# Mutations in a nanobody designed against a HigA family addiction module antitoxin

Target antitoxin: MRISQYQLAKAINVPARRINEIVHGKRAVTPDTGLRLSRYFGLSERFWLNLQMQYDLEVTKDSLQERLDSEVKPLSCHHSKWI

Starting nanobody (the binder, numbered sequentially along the chain): QVQLVESGGGLVQAGGSLRLSCAVSGRTSSILAVGWFRQAPGKEREFVATITWSGGSTLYADSVKGRFTISRDTAKNMVFLQMNSLKIEDTALYYCAVGLLRSSPLIFLEEAYDYWGQGTQVTVSS

Structure prediction before any mutation:
């Protein structure tokens, strides 16, 4: 059984454009969309938001990875200098 | 990057069982989910089941709920699809697919999967 983006949008009662934009990475799964998807599939209310969080983290690491070490020192680093 | 090898397909009588395996190699730290899709002759490829790599959460197509079980062994980089109570309509080429963390979180859609295996044939006879 295949489900199209349009059929999914109708099933969870959201605009079809929302589903298309999520699929193409132009829109995040919001709590509203996540709850609708979780109810539709019979999953925990956090299921889709947890996946969105993992996605956001990876994208952010790609853009910040090289700067993070230079811009933020771990707390333990600061402690070693003051004893 | 990621490479996939499916195995375990074959011919089985209706009501029987098969276990499909997918060996995943390459960069496993970037994997969001590993899923199974299937394509019967003359039909579009359809979602069967998926499992998240880090959390082990599962999602199933309605047509296979209660009959199929997806599982993973992260130590061996393996994903399995246990197929019980097989029906003639389960006859298809079964693909293993990997979705990366940079893909879509809608892991029941083909668009969320970046790497695909060659498929393993499952044929259910009466």

Nothing was measured in the lab, and both the structures and the effects reported here are computed predictions.

## S104F

S104, in the binder's CDR3, rested against target V23. Changing it to phenylalanine had no appreciable predicted effect, and the starting design remained the incumbent. The ring reached target I22 as well as V23, while binder E111 lost its hold on V23, so one contact may simply have been traded for another.

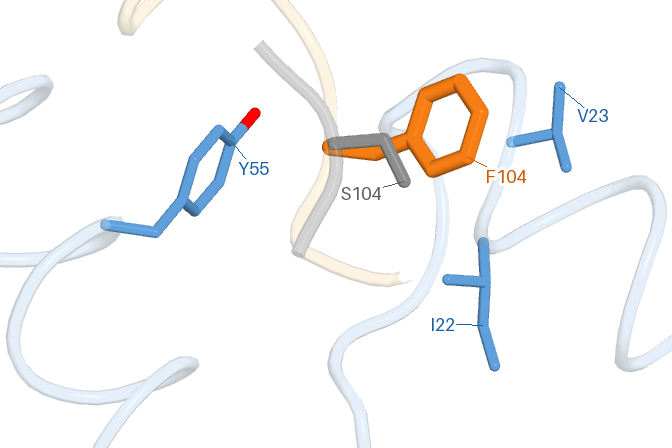
S104F beside target I22, V23 and Y55, with the old side chain in gray, the new one in orange and target residues in blue. Throughout, dashed lines are the polar contacts of just the one model drawn; the discussion ignores those that don't recur across predictions.

## L32R

L32, in CDR1, lay against target L51 and Q54. The predicted binding outcome for arginine here was a gain, and this variant became the incumbent. R32 gave up Q54 but kept the contact with L51 and added a hydrogen bond to its backbone. Arginine's aliphatic stem and polar tip plausibly suited a site offering both a nonpolar side chain and an accessible carbonyl.

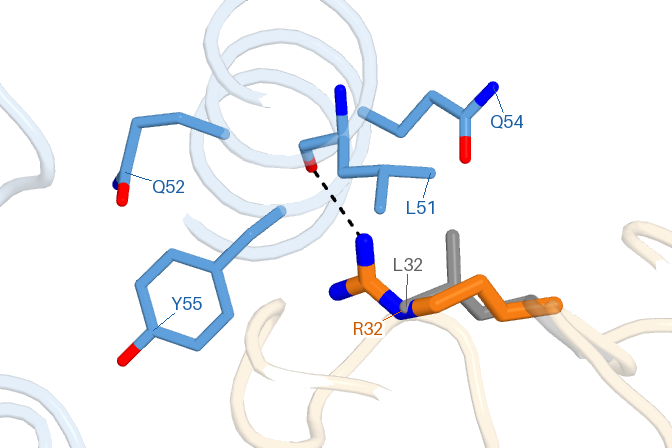
L32R with target L51, Q52, Q54 and Y55.

## L59Y and F108L

L59, in CDR2, touched target F41, L43 and W48, and F108, in CDR3, touched target I3, L8, F41 and W48. With tyrosine at 59 and leucine at 108, the modelled affinity fell, and neither mutation was kept.

Y59 formed a hydrogen bond to the F41 backbone but packed only against L43, while L108 retained just F41 and W48. Binder L109 picked up target L8, but binder R32, E46 and S57 each lost a contact. Thinner hydrophobic packing may have outweighed the new bond, although the two mutations could not be judged separately.

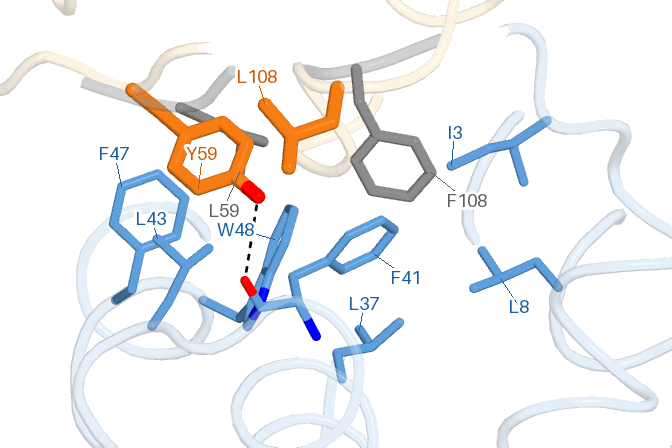
L59Y and F108L with target I3, L8, L37, F41, L43, F47 and W48.

## I107L and F108W

I107, in CDR3, sat against target F47, W48 and L51, next to binder F108 and its contacts with target I3, L8, F41 and W48. In silico, leucine at 107 with tryptophan at 108 lowered affinity sharply, and the pair was discarded. No reliable complex emerged, so there were no new contacts to read. Both residues remained hydrophobic, suggesting a problem of shape or size at one position or both.

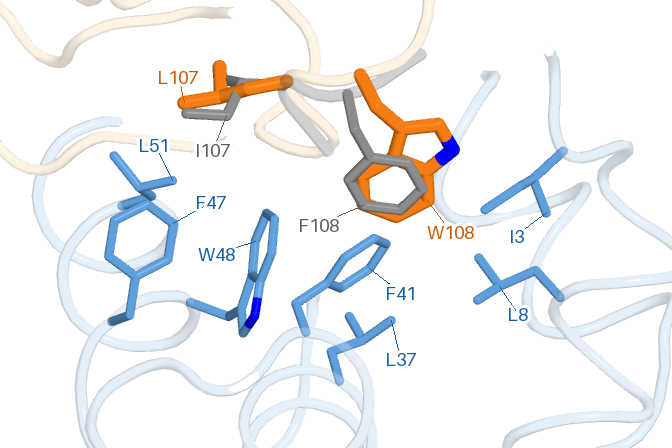
I107L and F108W with target I3, L8, L37, F41, F47, W48 and L51.

## T52L and L101P

T52, in CDR2, only grazed target L51, and L101, in CDR3, lay against target Q54 and E58. The variant with leucine at 52 and proline at 101 was flagged as probably tighter in the prediction, and it became the incumbent, with R32 retained.

L52 packed against target F47 and L51, and P101 kept both of its predecessor's partners. The gain came despite the loss of binder R32's hydrogen bond to the L51 backbone, binder S57's packing on F47 and binder E111's hydrogen bond to target Q5. Leucine may have covered the nonpolar surface better, and proline may have stiffened the loop, but neither was tested alone.

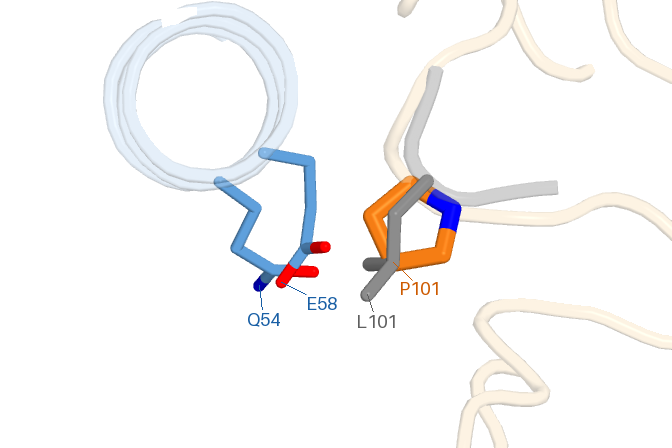
L101P with target Q54 and E58.

## I107D

Binder I107 still contacted target F47, W48 and L51. Following its replacement by aspartate, the nanobody was predicted to bind much more weakly, and isoleucine stayed. The complex could not be modelled with confidence. A carboxylate pressed against these nonpolar side chains would shed water without finding a compensating charge, a likely source of the penalty.

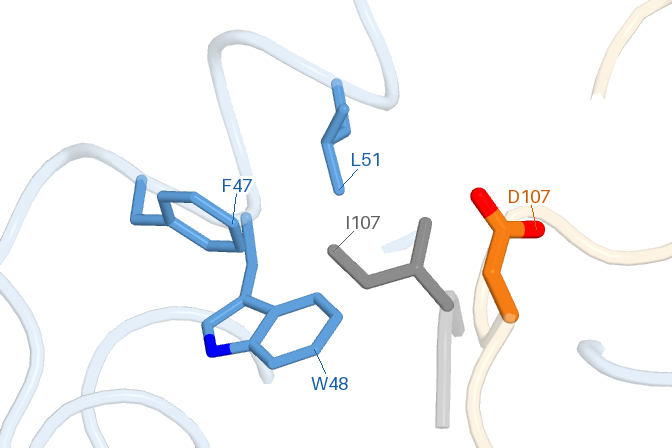
I107D with target F47, W48 and L51.

## R102P

R102, in CDR3, leaned on target E58 and formed a salt bridge with target D62. Proline at this position was computed to be strongly unfavorable and was not adopted. P102 touched target Y55 instead of either acidic residue. Removing the positive charge probably accounted for much of the loss, though proline's constraint on the backbone may also have contributed.

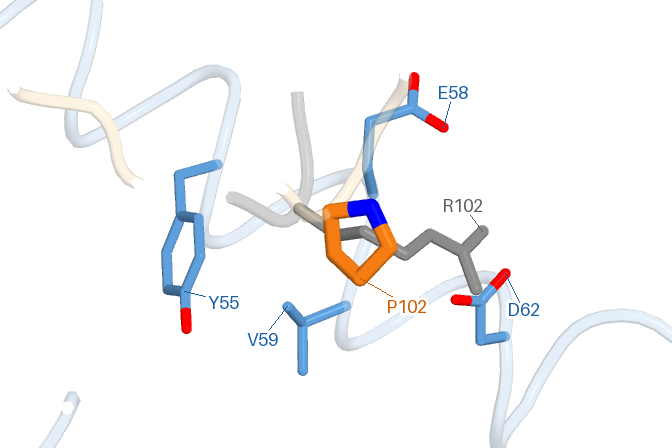
R102P with target Y55, E58, V59 and D62.

## S57D

S57, in CDR2, made only marginal contact with target F47. Relative to the incumbent, the predicted outcome for aspartate was a wash, so serine was retained. D57 settled against F47, while binder E46, in the framework, lost a hydrogen bond to the backbone of target R2. Tolerance of a charge here suggested a position at the rim of the interface, still within reach of water.

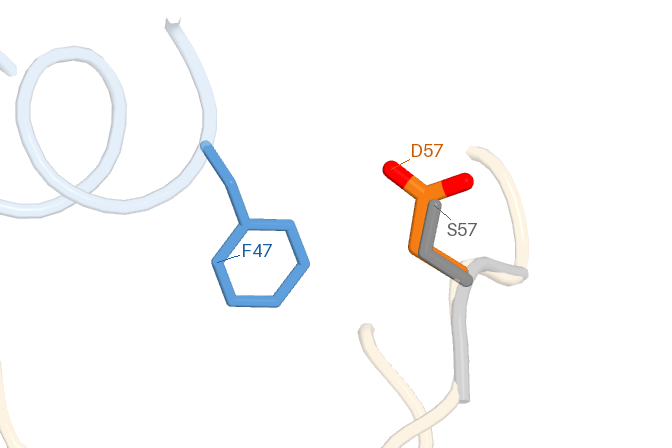
S57D with target F47.

## A112Q

A112, in CDR3, had no consistent contact with the target. With glutamine introduced, the computed affinity dropped steeply, and the incumbent stood.

Q112 merely brushed target V23. Binder R32, S104 and F108 gained contacts with target Y55, V23 and I3, respectively, whereas binder L52 and I107 both lost target F47 and binder E46 lost its hydrogen bond to the target backbone. Glutamine's own contact did not explain the result. The larger side chain may have disturbed the conformation of the loop.

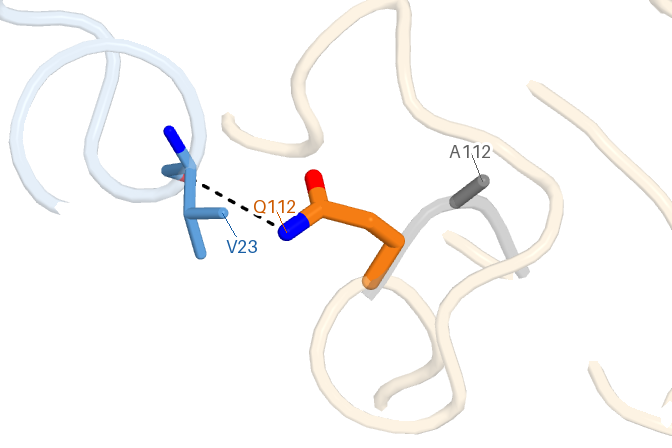
A112Q with target V23.

## R32T and F108D

Binder R32 touched target L51, and binder F108 lay against target L8, F41 and W48. In silico, threonine at 32 together with aspartate at 108 greatly reduced affinity, and both were dropped. The prediction yielded no dependable binding arrangement. Placing a charge in the hydrophobic site around 108 was a plausible cause, but a contribution from R32T could not be excluded.

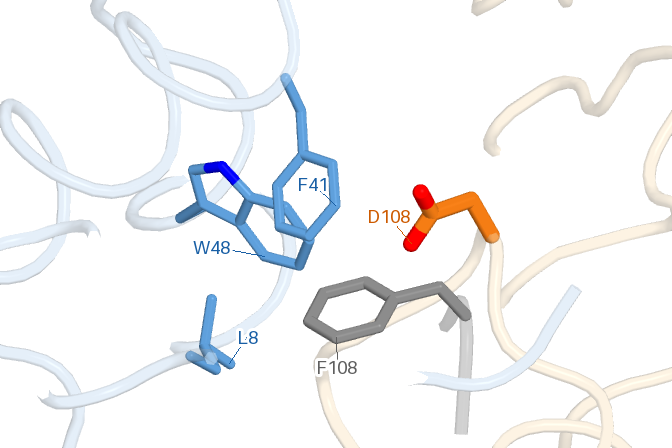
F108D with target L8, F41 and W48.

## L106F

L106, in CDR3, fitted against target I22 and W48. The phenylalanine variant was flagged as probably much looser than the incumbent in the model and was set aside. F106 reached target I19, I22, V23 and L37 but no longer W48, and neighboring binder P105 lost target Q52. Touching more residues did not help, perhaps because the rigid ring kept the loop from seating as it had with leucine.

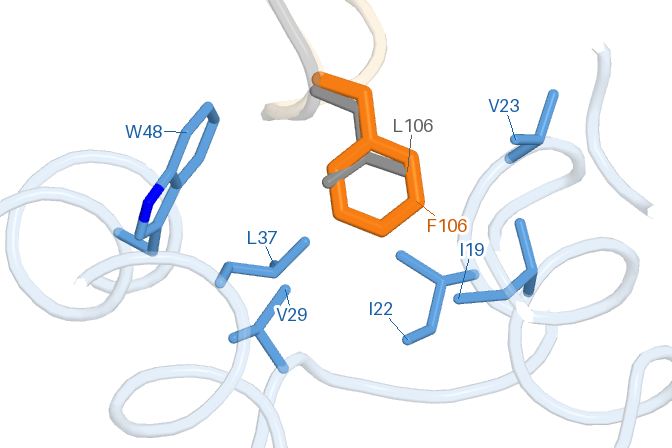
L106F with target I19, I22, V23, V29, L37 and W48.

## R102K

Binder R102 lay along target E58 and paired with target D62. Following the change to lysine, the nanobody was expected to bind about as strongly as before, and arginine remained. K102 contacted both acidic residues and preserved the salt bridge to D62. Taken with the proline variant, this suggested that a long, positively charged side chain mattered more than arginine's particular head group.

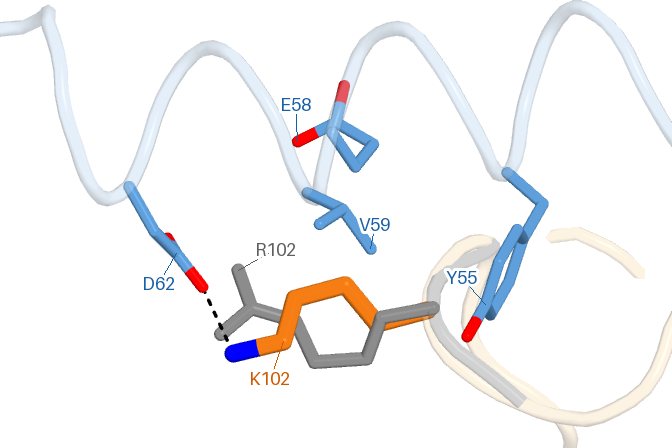
R102K with target Y55, E58, V59 and D62.

## I107Y

Tyrosine was placed at binder position 107, where isoleucine contacted target F47, W48 and L51. The predicted effect was highly unfavorable, and the incumbent was unchanged.

Y107 left all three partners and only skimmed target Y55, and the nanobody shifted on the target. Binder S103 and S104 made new hydrogen bonds to target Y55 and the I22 backbone, respectively, and binder S54 reached target E58. However, binder L52 lost target F47 and binder E46 lost target R2. The ring apparently did not fit the site, and the new contacts did not compensate.

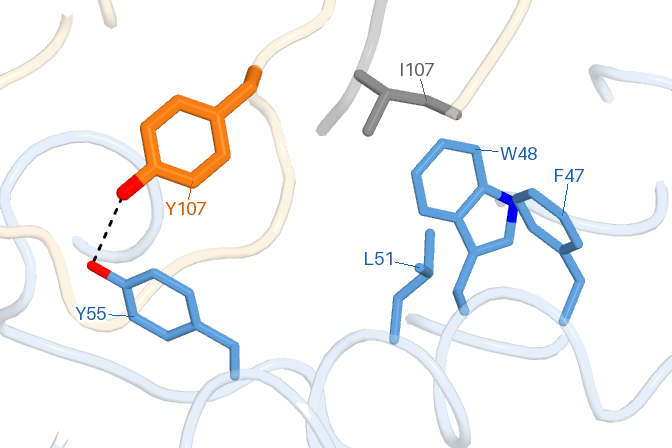
I107Y with target F47, W48, L51 and Y55.

## L106W

Binder L106, in contact with target I22 and W48, was changed to tryptophan. The computed outcome was a large loss, and leucine was kept. W106 hydrogen-bonded to the I22 backbone and touched target I22, V23, V29, L37 and W48, while binder L109 replaced binder E111 against V23. These contacts did not account for the loss. Since phenylalanine had also fared poorly, the site probably could not accept an aromatic ring without strain.

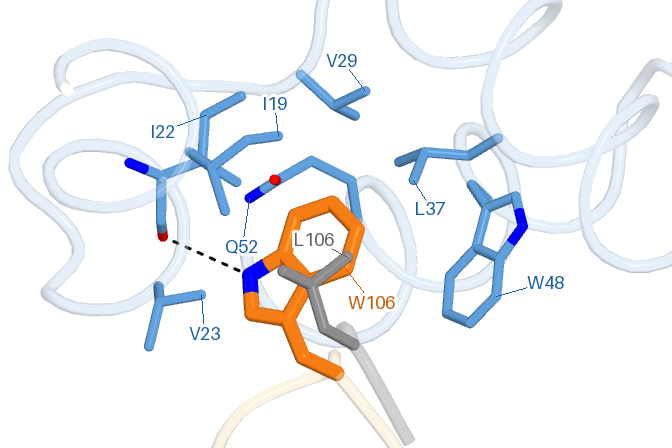
L106W with target I19, I22, V23, V29, L37, W48 and Q52.

## I107P

Binder I107, set against target F47, W48 and L51, was changed to proline. With this mutation introduced, the predicted affinity fell markedly, and it was not carried forward. No trustworthy placement on the target was obtained. Although nonpolar, proline lacks isoleucine's reach and restricts the backbone, and either property could have disrupted this part of CDR3.

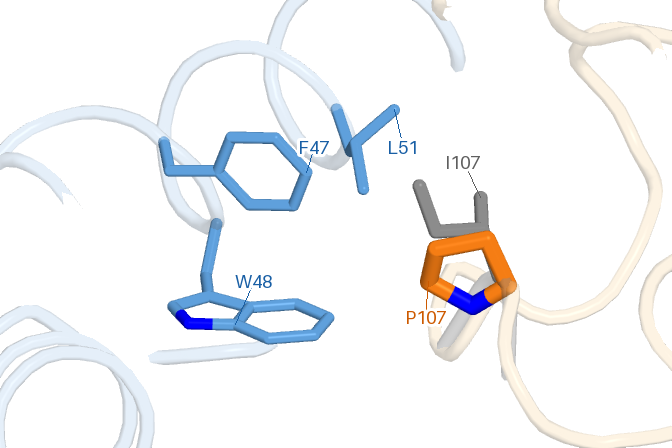
I107P with target F47, W48 and L51.

## F108V

Binder F108 contacted target L8, F41 and W48. In silico, valine at this position raised affinity substantially, and the variant became the incumbent, retaining R32, L52 and P101.

V108 kept L8 and F41 but gave up W48. Binder L59, S104 and L106 gained target F47, V23 and I19, respectively, while the framework residues E44 and E46 lost their interactions with target R2, including a salt bridge. The compact side chain may have let the surrounding residues seat more closely. Leucine had not helped here earlier, but it was larger than valine and had been paired with L59Y.

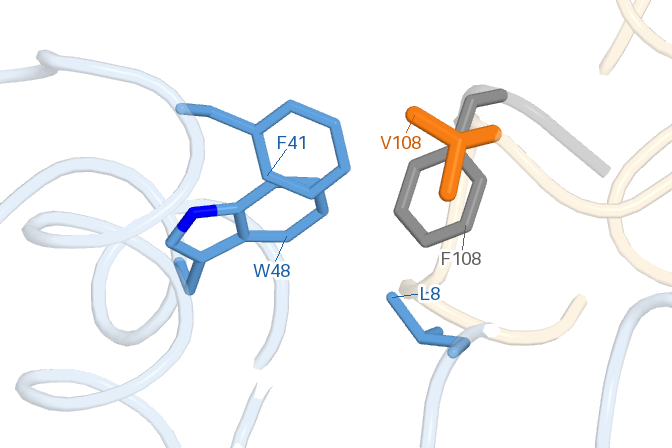
F108V with target L8, F41 and W48.

## I107A

In the new incumbent, binder I107 still lay against target F47, W48 and L51. Its alanine variant was flagged as probably far looser in the prediction and was not kept. A107 made only faint contact with W48 and L51. Binder L106 lost target I19 and binder L109 lost target S4 and Q5, while binder E44 and E46 picked up target R2 and M1. A methyl group was probably too small to fill the site and anchor the adjacent loop.

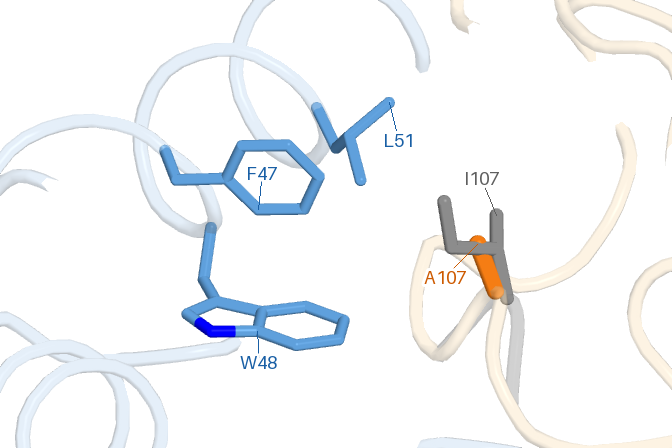
I107A with target F47, W48 and L51.

## I107Y with V108 in place

Tyrosine again replaced binder I107, the partner of target F47, W48 and L51, this time beside valine at 108. Following this mutation, the nanobody was predicted to bind far more weakly, and isoleucine was retained.

Y107 held only L51. Binder L52, L106 and L109 lost target F47, I19 and Q5, respectively. New contacts from binder E44 and E46 to the target's N-terminus, and a hydrogen bond from the binder's R102 backbone to target Y55, did not make up the difference. A smaller neighbor apparently did not create room for the ring.

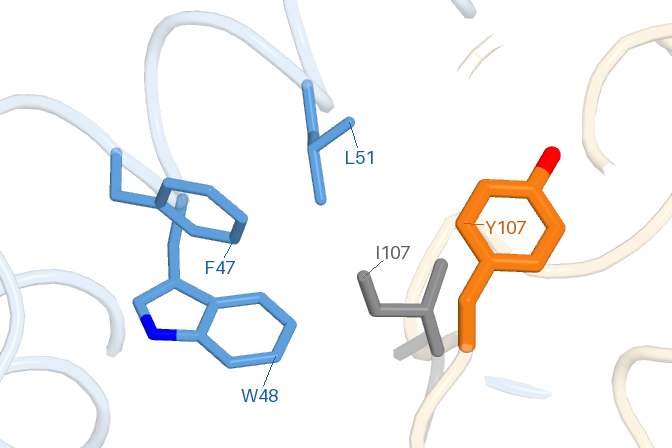
I107Y with target F47, W48 and L51.

## L52I

Binder L52 rested on target F47 and L51. Isoleucine had essentially no predicted effect, so the incumbent kept leucine. I52 retained F47 but not L51, suggesting that this position tolerated a change in branching when size and hydrophobicity were preserved.

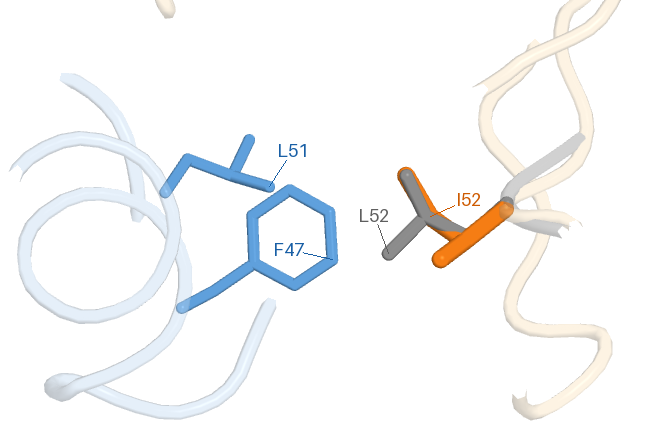
L52I with target F47 and L51.

## The final design and what the target favored

The best design overall carried L32R, T52L, L101P and F108V. Its interface was modelled with confidence, and it was predicted to bind far better than the starting nanobody.

Final sequence: QVQLVESGGGLVQAGGSLRLSCAVSGRTSSIRAVGWFRQAPGKEREFVATILWSGGSTLYADSVKGRFTISRDTAKNMVFLQMNSLKIEDTALYYCAVGLPRSSPLIVLEEAYDYWGQGTQVTVSS

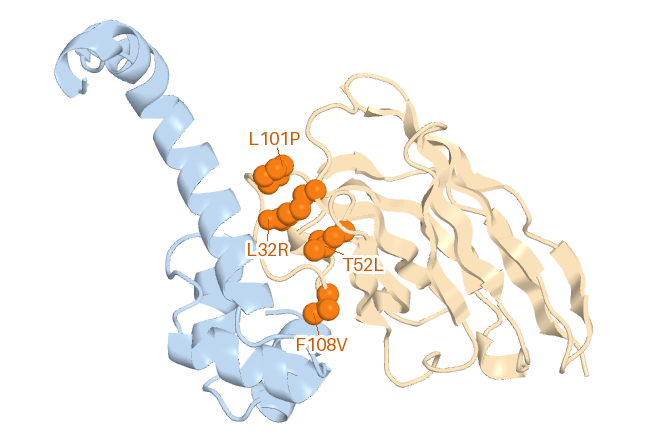
The final complex, with the target in pale blue, the binder in pale orange and side chains that differ from the start as orange spheres.

The predictions favored closely fitting aliphatic side chains against the target's hydrophobic helical surface, supplied mainly by CDR3. They preferred leucine at binder 106 against target I19, I22 and W48, isoleucine at 107 against target F47, W48 and L51, and valine at 108 against target L8 and F41. Binder P105 and L109 flanked this core, and L52 and L59 from CDR2 extended it across target F47, L51, F41 and L43. Isoleucine served about as well as leucine at 52.

Around that core, the predictions favored arginine or lysine at binder 102, opposite target D62. Binder E110 also formed a salt bridge with target R2, and E111 a hydrogen bond with target Q5, though neither was mutated. R32 helped when introduced but was not among the final contacts, and P101 was supported only together with L52. Positions 57 and 104 each tolerated the one mutation tried.

The predictions disfavored aromatic rings at binder 106, proline at 102, glutamine in place of A112, and every replacement tried for I107, whether small, charged, aromatic or proline. Tryptophan and aspartate at 108 also fared badly, though only in double mutants. Added bulk or extra hydrogen bonds did not reliably improve predicted binding, and the large gain came from making one core side chain smaller.